# Mutations in a minibinder against L-fucose mutarotase

The starting design was a 67-residue minibinder, modelled with two helices lying against a mostly helical patch of bacterial L-fucose mutarotase.

Target sequence: MNAHIARHCLMLDLRNDPTVIAQYDAYHEAVWPEVLEALKASGIVDMTIWRRETRLVMLIKTEPDFSFDKLVAGPDVHPRVTEWNALMASFQQPLPNASTKEWQPAKLAFNMQTQLKRP

Starting binder sequence: NFAGLPPAERARRERIEQIKRDLKQNIGFLKMQEERGLTGAKAQALAELARKRIVELKQELREVLAQ

Computed backbone of the complex, before any changes:
Amino acid sequence: MNAHIARHCLMLDLRNDPTVIAQYDAYHEAVWPEVLEALKASGIVDMTIWRRETRLVMLIKTEPDFSFDKLVAGPDVHPRVTEWNALMASFQQPLPNASTKEWQPAKLAFNMQTQLKRP
Amino acid sequence: NFAGLPPAERARRERIEQIKRDLKQNIGFLKMQEERGLTGAKAQALAELARKRIVELKQELREVLAQ
């Protein structure tokens, strides 16, 4: 029973430029403290980002009232978080057929535990 | 927003703006490494990549502006 934690899988691409890829990795080796605090405050319990070439996959666990809008800069967000988000946007590009550079939710296609629990 | 321009000129203007953003990004990365005092072999390789990219971007900008 864990009704308070939701899981999400999101995808995005990096621009296909070796400099972009290397710099993205370097920035994420030591994410700015203000950004880490903002992630915690937004209701994110756990986050990993996985990269294969230009494809990114973000896996997060969140509190139930989490909104993806909290990851987008707004007028009440710390100025360093706004700066970080603009910097990250400079590395990123939309997924094929997506209309924005925002992280796109992936549809859950299979959950083994749910199916093992069928009567 | 260049929507009122002919398609070729819109593409040219958009490319110029992207080059300018990429220059700012690479210059900013070099400044971040300096501010954080990153001097090891990995940091030097990343700085070299950024400097190479800046040279390439400046050349591309000259070519696009000459069109």

On the binder's first helix, D22 formed a salt bridge with target R15, Q25 and N26 made hydrogen bonds, and F29 and M32 rested against target Y27. On the second, K42 and R53 paired with target E29 and D17, respectively, while L49 touched target T19.

All structures and binding changes here were computed, not measured. Each mutant was compared with the parent sequence, meaning the best design up to that point.

## F29Q

Binder F29, on the first helix, lay against target Q23, A26 and Y27. Bearing the F29Q mutation, the binder was predicted to bind less strongly, so the parent sequence stood. The mutant could not be placed reliably, leaving its contacts unknown. Polar glutamine was probably a poor substitute for the ring's broad nonpolar face.

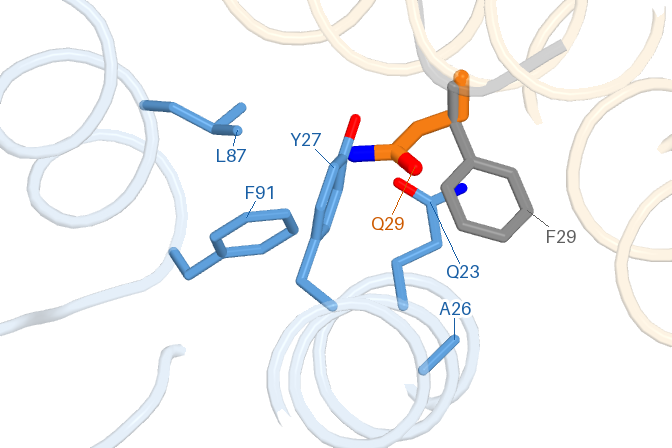
F29Q is overlaid on the parent pose, with the old side chain gray, the new one orange, and target Q23, A26, Y27, L87 and F91 blue. Throughout, dashed lines are the polar contacts of just the one model drawn; the text counts only contacts that most of the models share.

## D22Y

Binder D22, on the first helix, paired its charge with target R15. Taken alone, the D22Y mutant was expected to bind about as tightly as the parent sequence, and it was not kept. Tyrosine leaned against R15, and that packing may have offset the lost salt bridge.

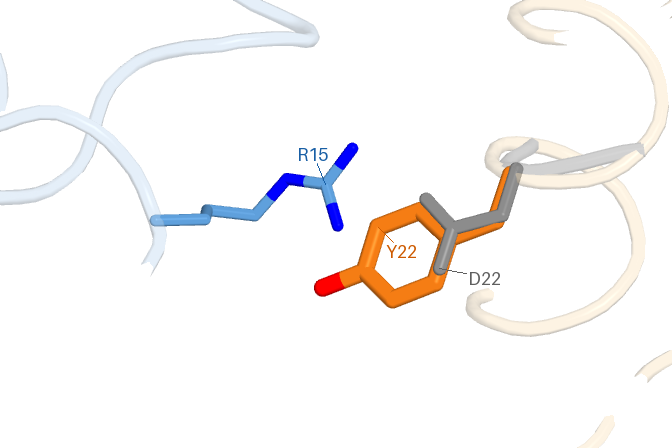
D22Y is shown beside target R15.

## F29E

This mutation put an acid in place of the binder ring that covered target Q23, A26 and Y27. For predicted binding, F29E was harmful, and phenylalanine stayed. No dependable pose emerged, but a carboxylate would presumably be costly to withdraw from water at this site.

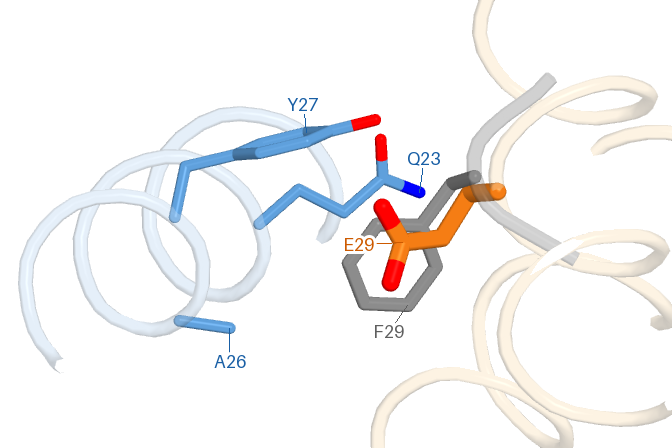
F29E is overlaid on the parent pose near target Q23, A26 and Y27.

## Q25N

Binder Q25, on the first helix, hydrogen-bonded to target R15 and S90 and touched F91. The computed verdict on Q25N was greatly improved binding, and this mutant became the parent sequence. Asparagine kept the S90 bond and F91 contact but gave up R15, while binder D22 now sat near the like-charged target D17. The shorter amide may have fitted more easily, though these contacts do not explain so large a gain.

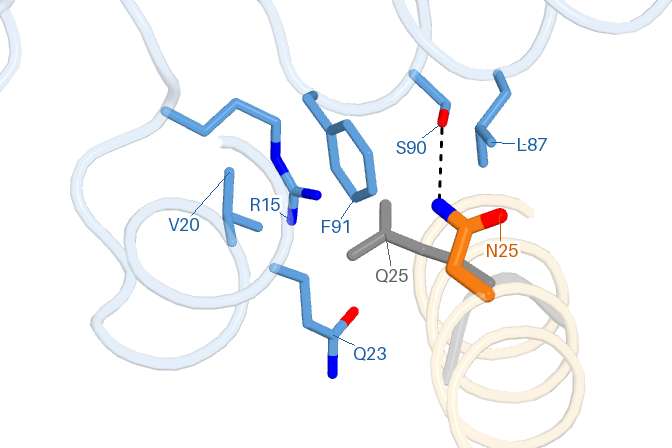
Q25N is shown among target R15, V20, Q23, L87, S90 and F91.

## F29T

In the new parent sequence, binder F29 still met target Q23, A26 and Y27. With F29T, the binder was predicted to bind far less strongly, and the mutation was dropped. Threonine reached only Q23, suggesting that it was too small to cover the patch.

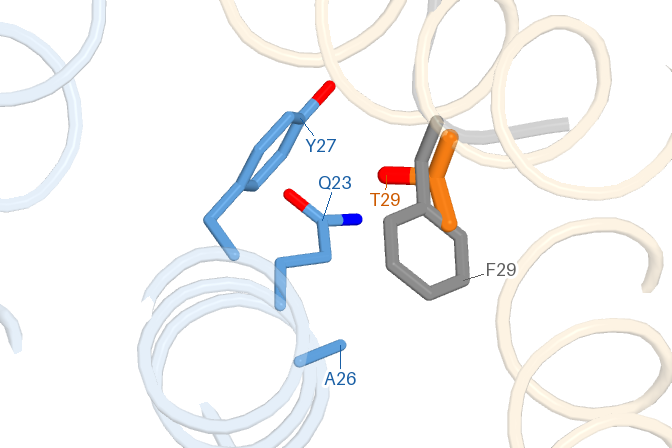
F29T is shown with target Q23, A26 and Y27.

## F29I

Here a branched hydrocarbon replaced the binder ring that spanned target Q23, A26 and Y27. On its own, F29I was expected to bind less tightly than the parent sequence, which was retained. Isoleucine touched Q23 and Y27 but missed A26. Elsewhere, binder L46 met target A22, and binder R36 lost a hydrogen bond to the backbone of target A30. Hydrophobicity alone apparently could not replace the ring's shape and reach.

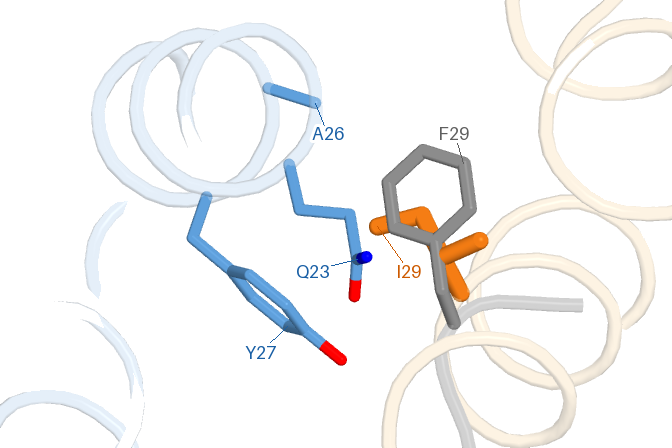
F29I is shown against target Q23, A26 and Y27.

## L49M

Binder L49, on the second helix, rested on target T19. For modelled binding, L49M was beneficial, and it joined Q25N in the parent sequence. Methionine kept T19 and also reached target P18. Its longer, flexible chain probably followed the nonpolar surface of that helix more closely.

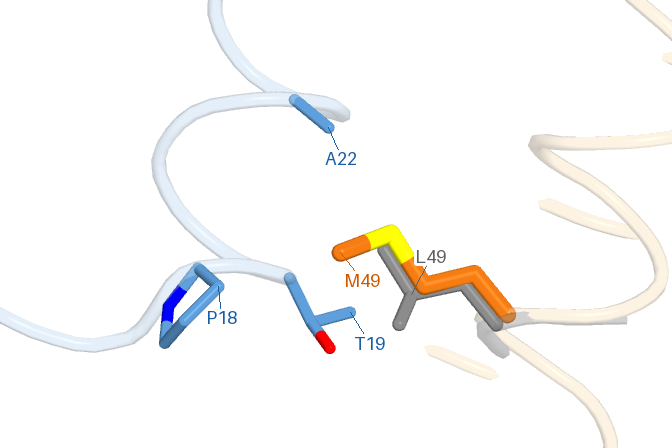
L49M is shown with target P18, T19 and A22.

## Q18E

Binder Q18, on the first helix, only grazed target R15. The predicted verdict on Q18E was essentially unchanged binding, so glutamine stayed. Despite the nearby arginine, glutamate found no lasting partner, which may be why its charge brought no benefit. Binder R21 also came near the like-charged target R15, and binder R53 lost its packing against target T19.

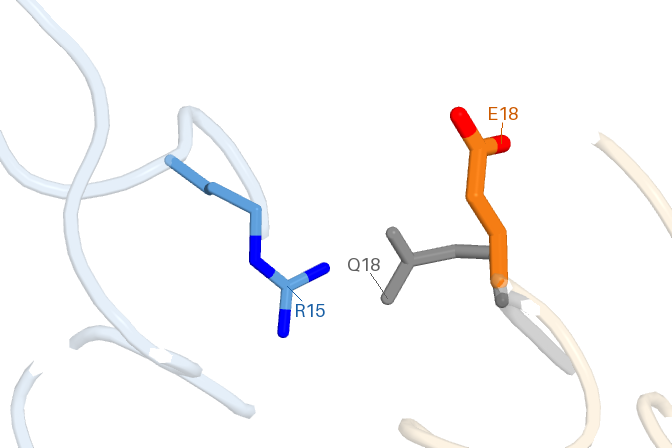
Q18E is shown near target R15.

## R21Q

Binder R21, on the first helix, had no persistent contact with the target. Carrying R21Q, the binder was predicted to bind more strongly, and the parent sequence became R21Q/Q25N/L49M. Glutamine settled against target S90. The gain may have come from that contact, from removing a positive charge in the vicinity of target R15, or from both.

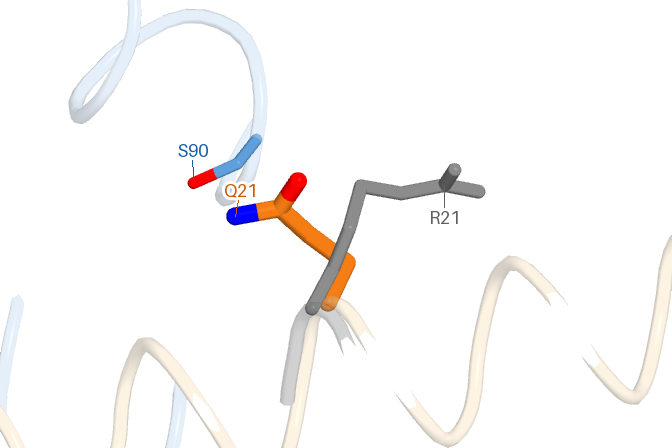
R21Q is shown beside target S90.

## K58E

Binder K58, on the second helix, did not engage the target consistently. Taken alone, the K58E mutant was expected to bind about as tightly as the parent sequence and was set aside. Glutamate made no stable contact either, so the reversed charge was probably too distant to matter.

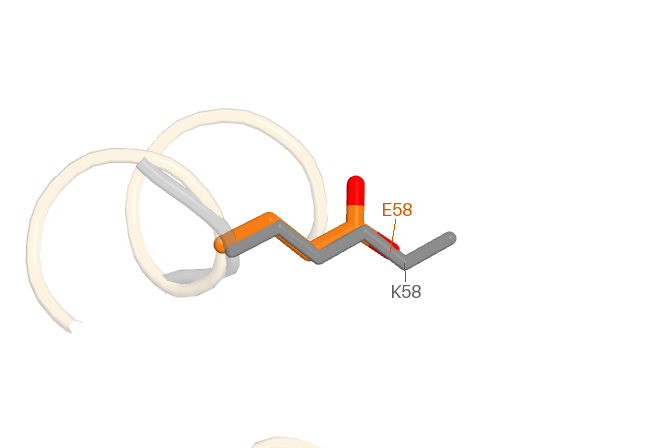
K58E is shown with no target residue close enough to draw.

## N26T

Binder N26, on the first helix, hydrogen-bonded to target Q23. For predicted binding, N26T was detrimental, and asparagine was retained. Threonine still bonded to Q23, but binder R36 lost its bond to the target A30 backbone. The branched side chain may have shifted how the helix sat.

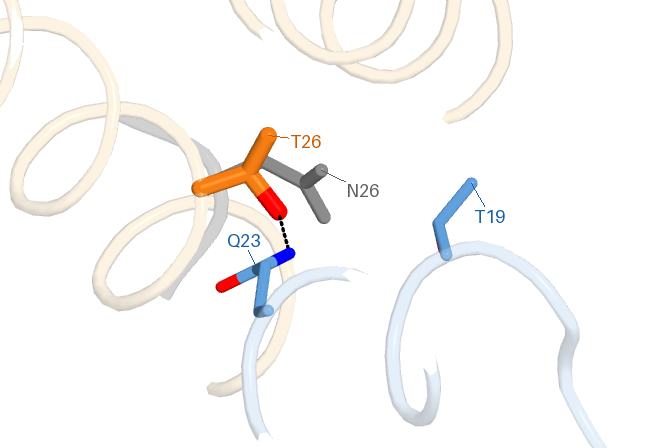
N26T is shown with target T19 and Q23.

## K42R

Binder K42, on the second helix, formed a salt bridge with target E29. The computed verdict on K42R was much the same binding, and lysine stayed. Arginine made the same bridge, suggesting that either positive side chain could serve.

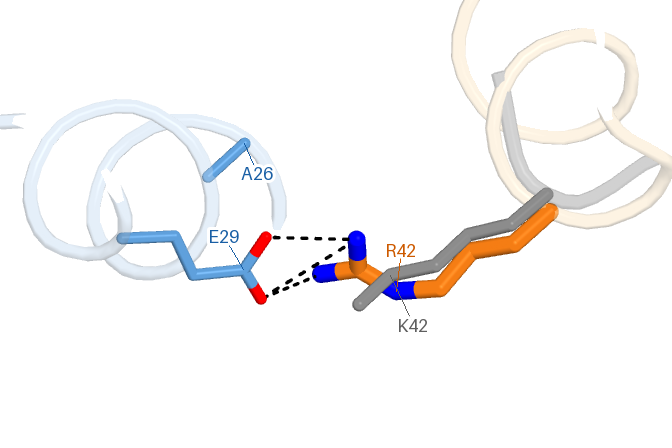
K42R is shown near target A26 and E29.

## Q18H

In this parent sequence, binder Q18 lay against target R15. With the Q18H mutation, the binder was predicted to bind less strongly, so it was not carried forward. Histidine kept the packing and added a hydrogen bond to R15. The contacts therefore do not account for the decline.

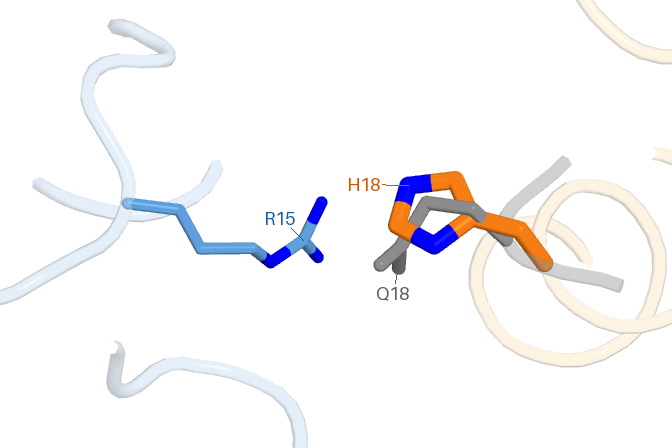
Q18H is shown beside target R15.

## N26H

This mutation placed a ring where binder N26 had bonded to target Q23. By itself, N26H was expected to bind far less tightly than the parent sequence and was discarded. Histidine kept the Q23 bond and touched target T19. However, binder Q18 and N25 lost their packing against target R15 and F91, respectively, and binder R53 lost its salt bridge to target D17. The bulkier residue plausibly pushed other parts of the interface apart.

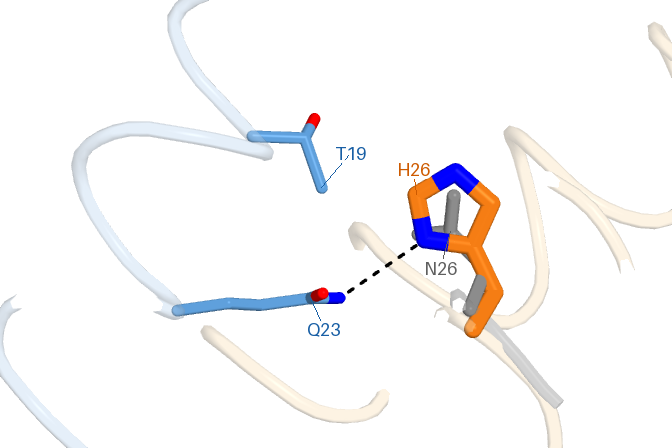
N26H is shown alongside target T19 and Q23.

## R36K

Binder R36, on the first helix, donated a hydrogen bond to the backbone of target A30. For modelled binding, R36K was of little consequence, and arginine remained. Lysine held no regular contact, implying that this bond contributed little. Its loss was thus unlikely to be the whole explanation for F29I or N26T.

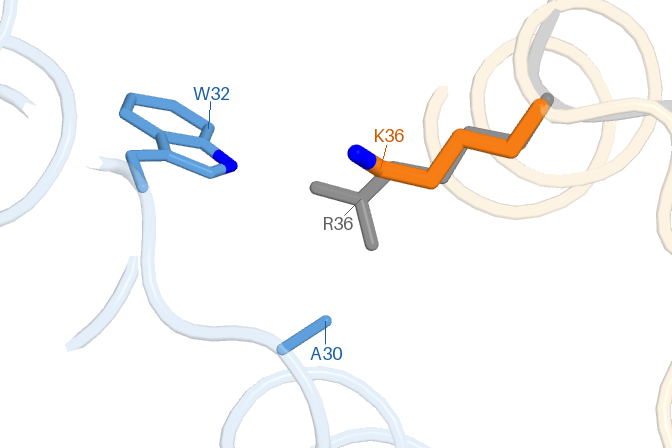
R36K is shown with target A30 and W32.

## D22E

Binder D22 bridged to target R15 while sitting near the acidic target D17. The predicted verdict on D22E was reduced binding, and the parent sequence stood. Glutamate kept the bridge, added packing against R15 and remained close to D17, but binder Q18 lost its contact with R15. The longer acid may have disturbed this cluster without relieving the repulsion.

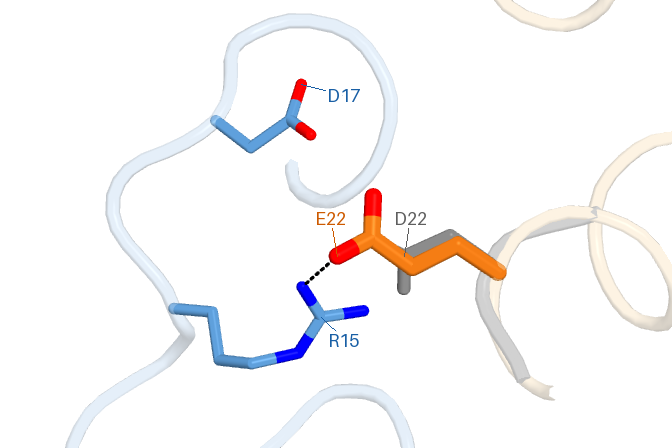
D22E is shown with target R15 and D17.

## R21Q/Q25N/L49M

The best design overall carried R21Q/Q25N/L49M. It was predicted to bind far better than the starting design, and its interface was modelled with confidence.

Final binder sequence: NFAGLPPAERARRERIEQIKQDLKNNIGFLKMQEERGLTGAKAQALAEMARKRIVELKQELREVLAQ

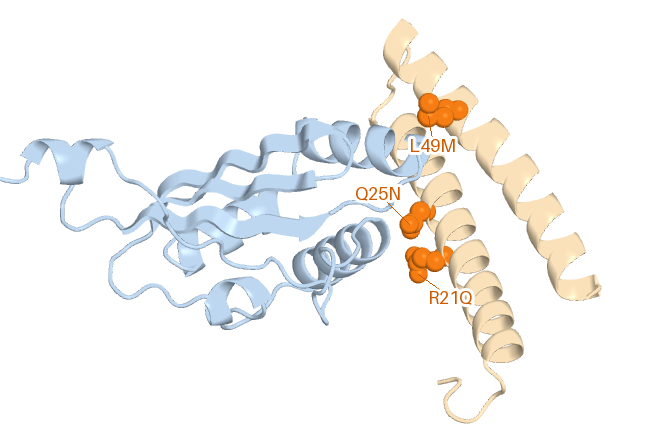
The whole complex is shown with the target pale blue, the binder pale orange and the R21Q/Q25N/L49M side chains as orange spheres.

The predictions favored phenylalanine at binder position 29, spread across target Q23, A26 and Y27, and flexible methionine at 49, against target P18 and T19. They also favored neutral amides along the first helix: glutamine at 21 by target S90, asparagine at 26 by target Q23, and especially asparagine at 25 by target S90 and F91. Binder M32 and R53 added packing and a salt bridge but were never varied.

Around this core, lysine or arginine at binder position 42 suited target E29. Aspartate at 22 suited target R15, as did tyrosine in the starting background. The predictions argued against polar, charged or smaller branched residues at binder position 29, threonine or histidine at 26, histidine at 18 and glutamate at 22. Overall, they favored side chains whose size fitted the site over those that merely added a contact.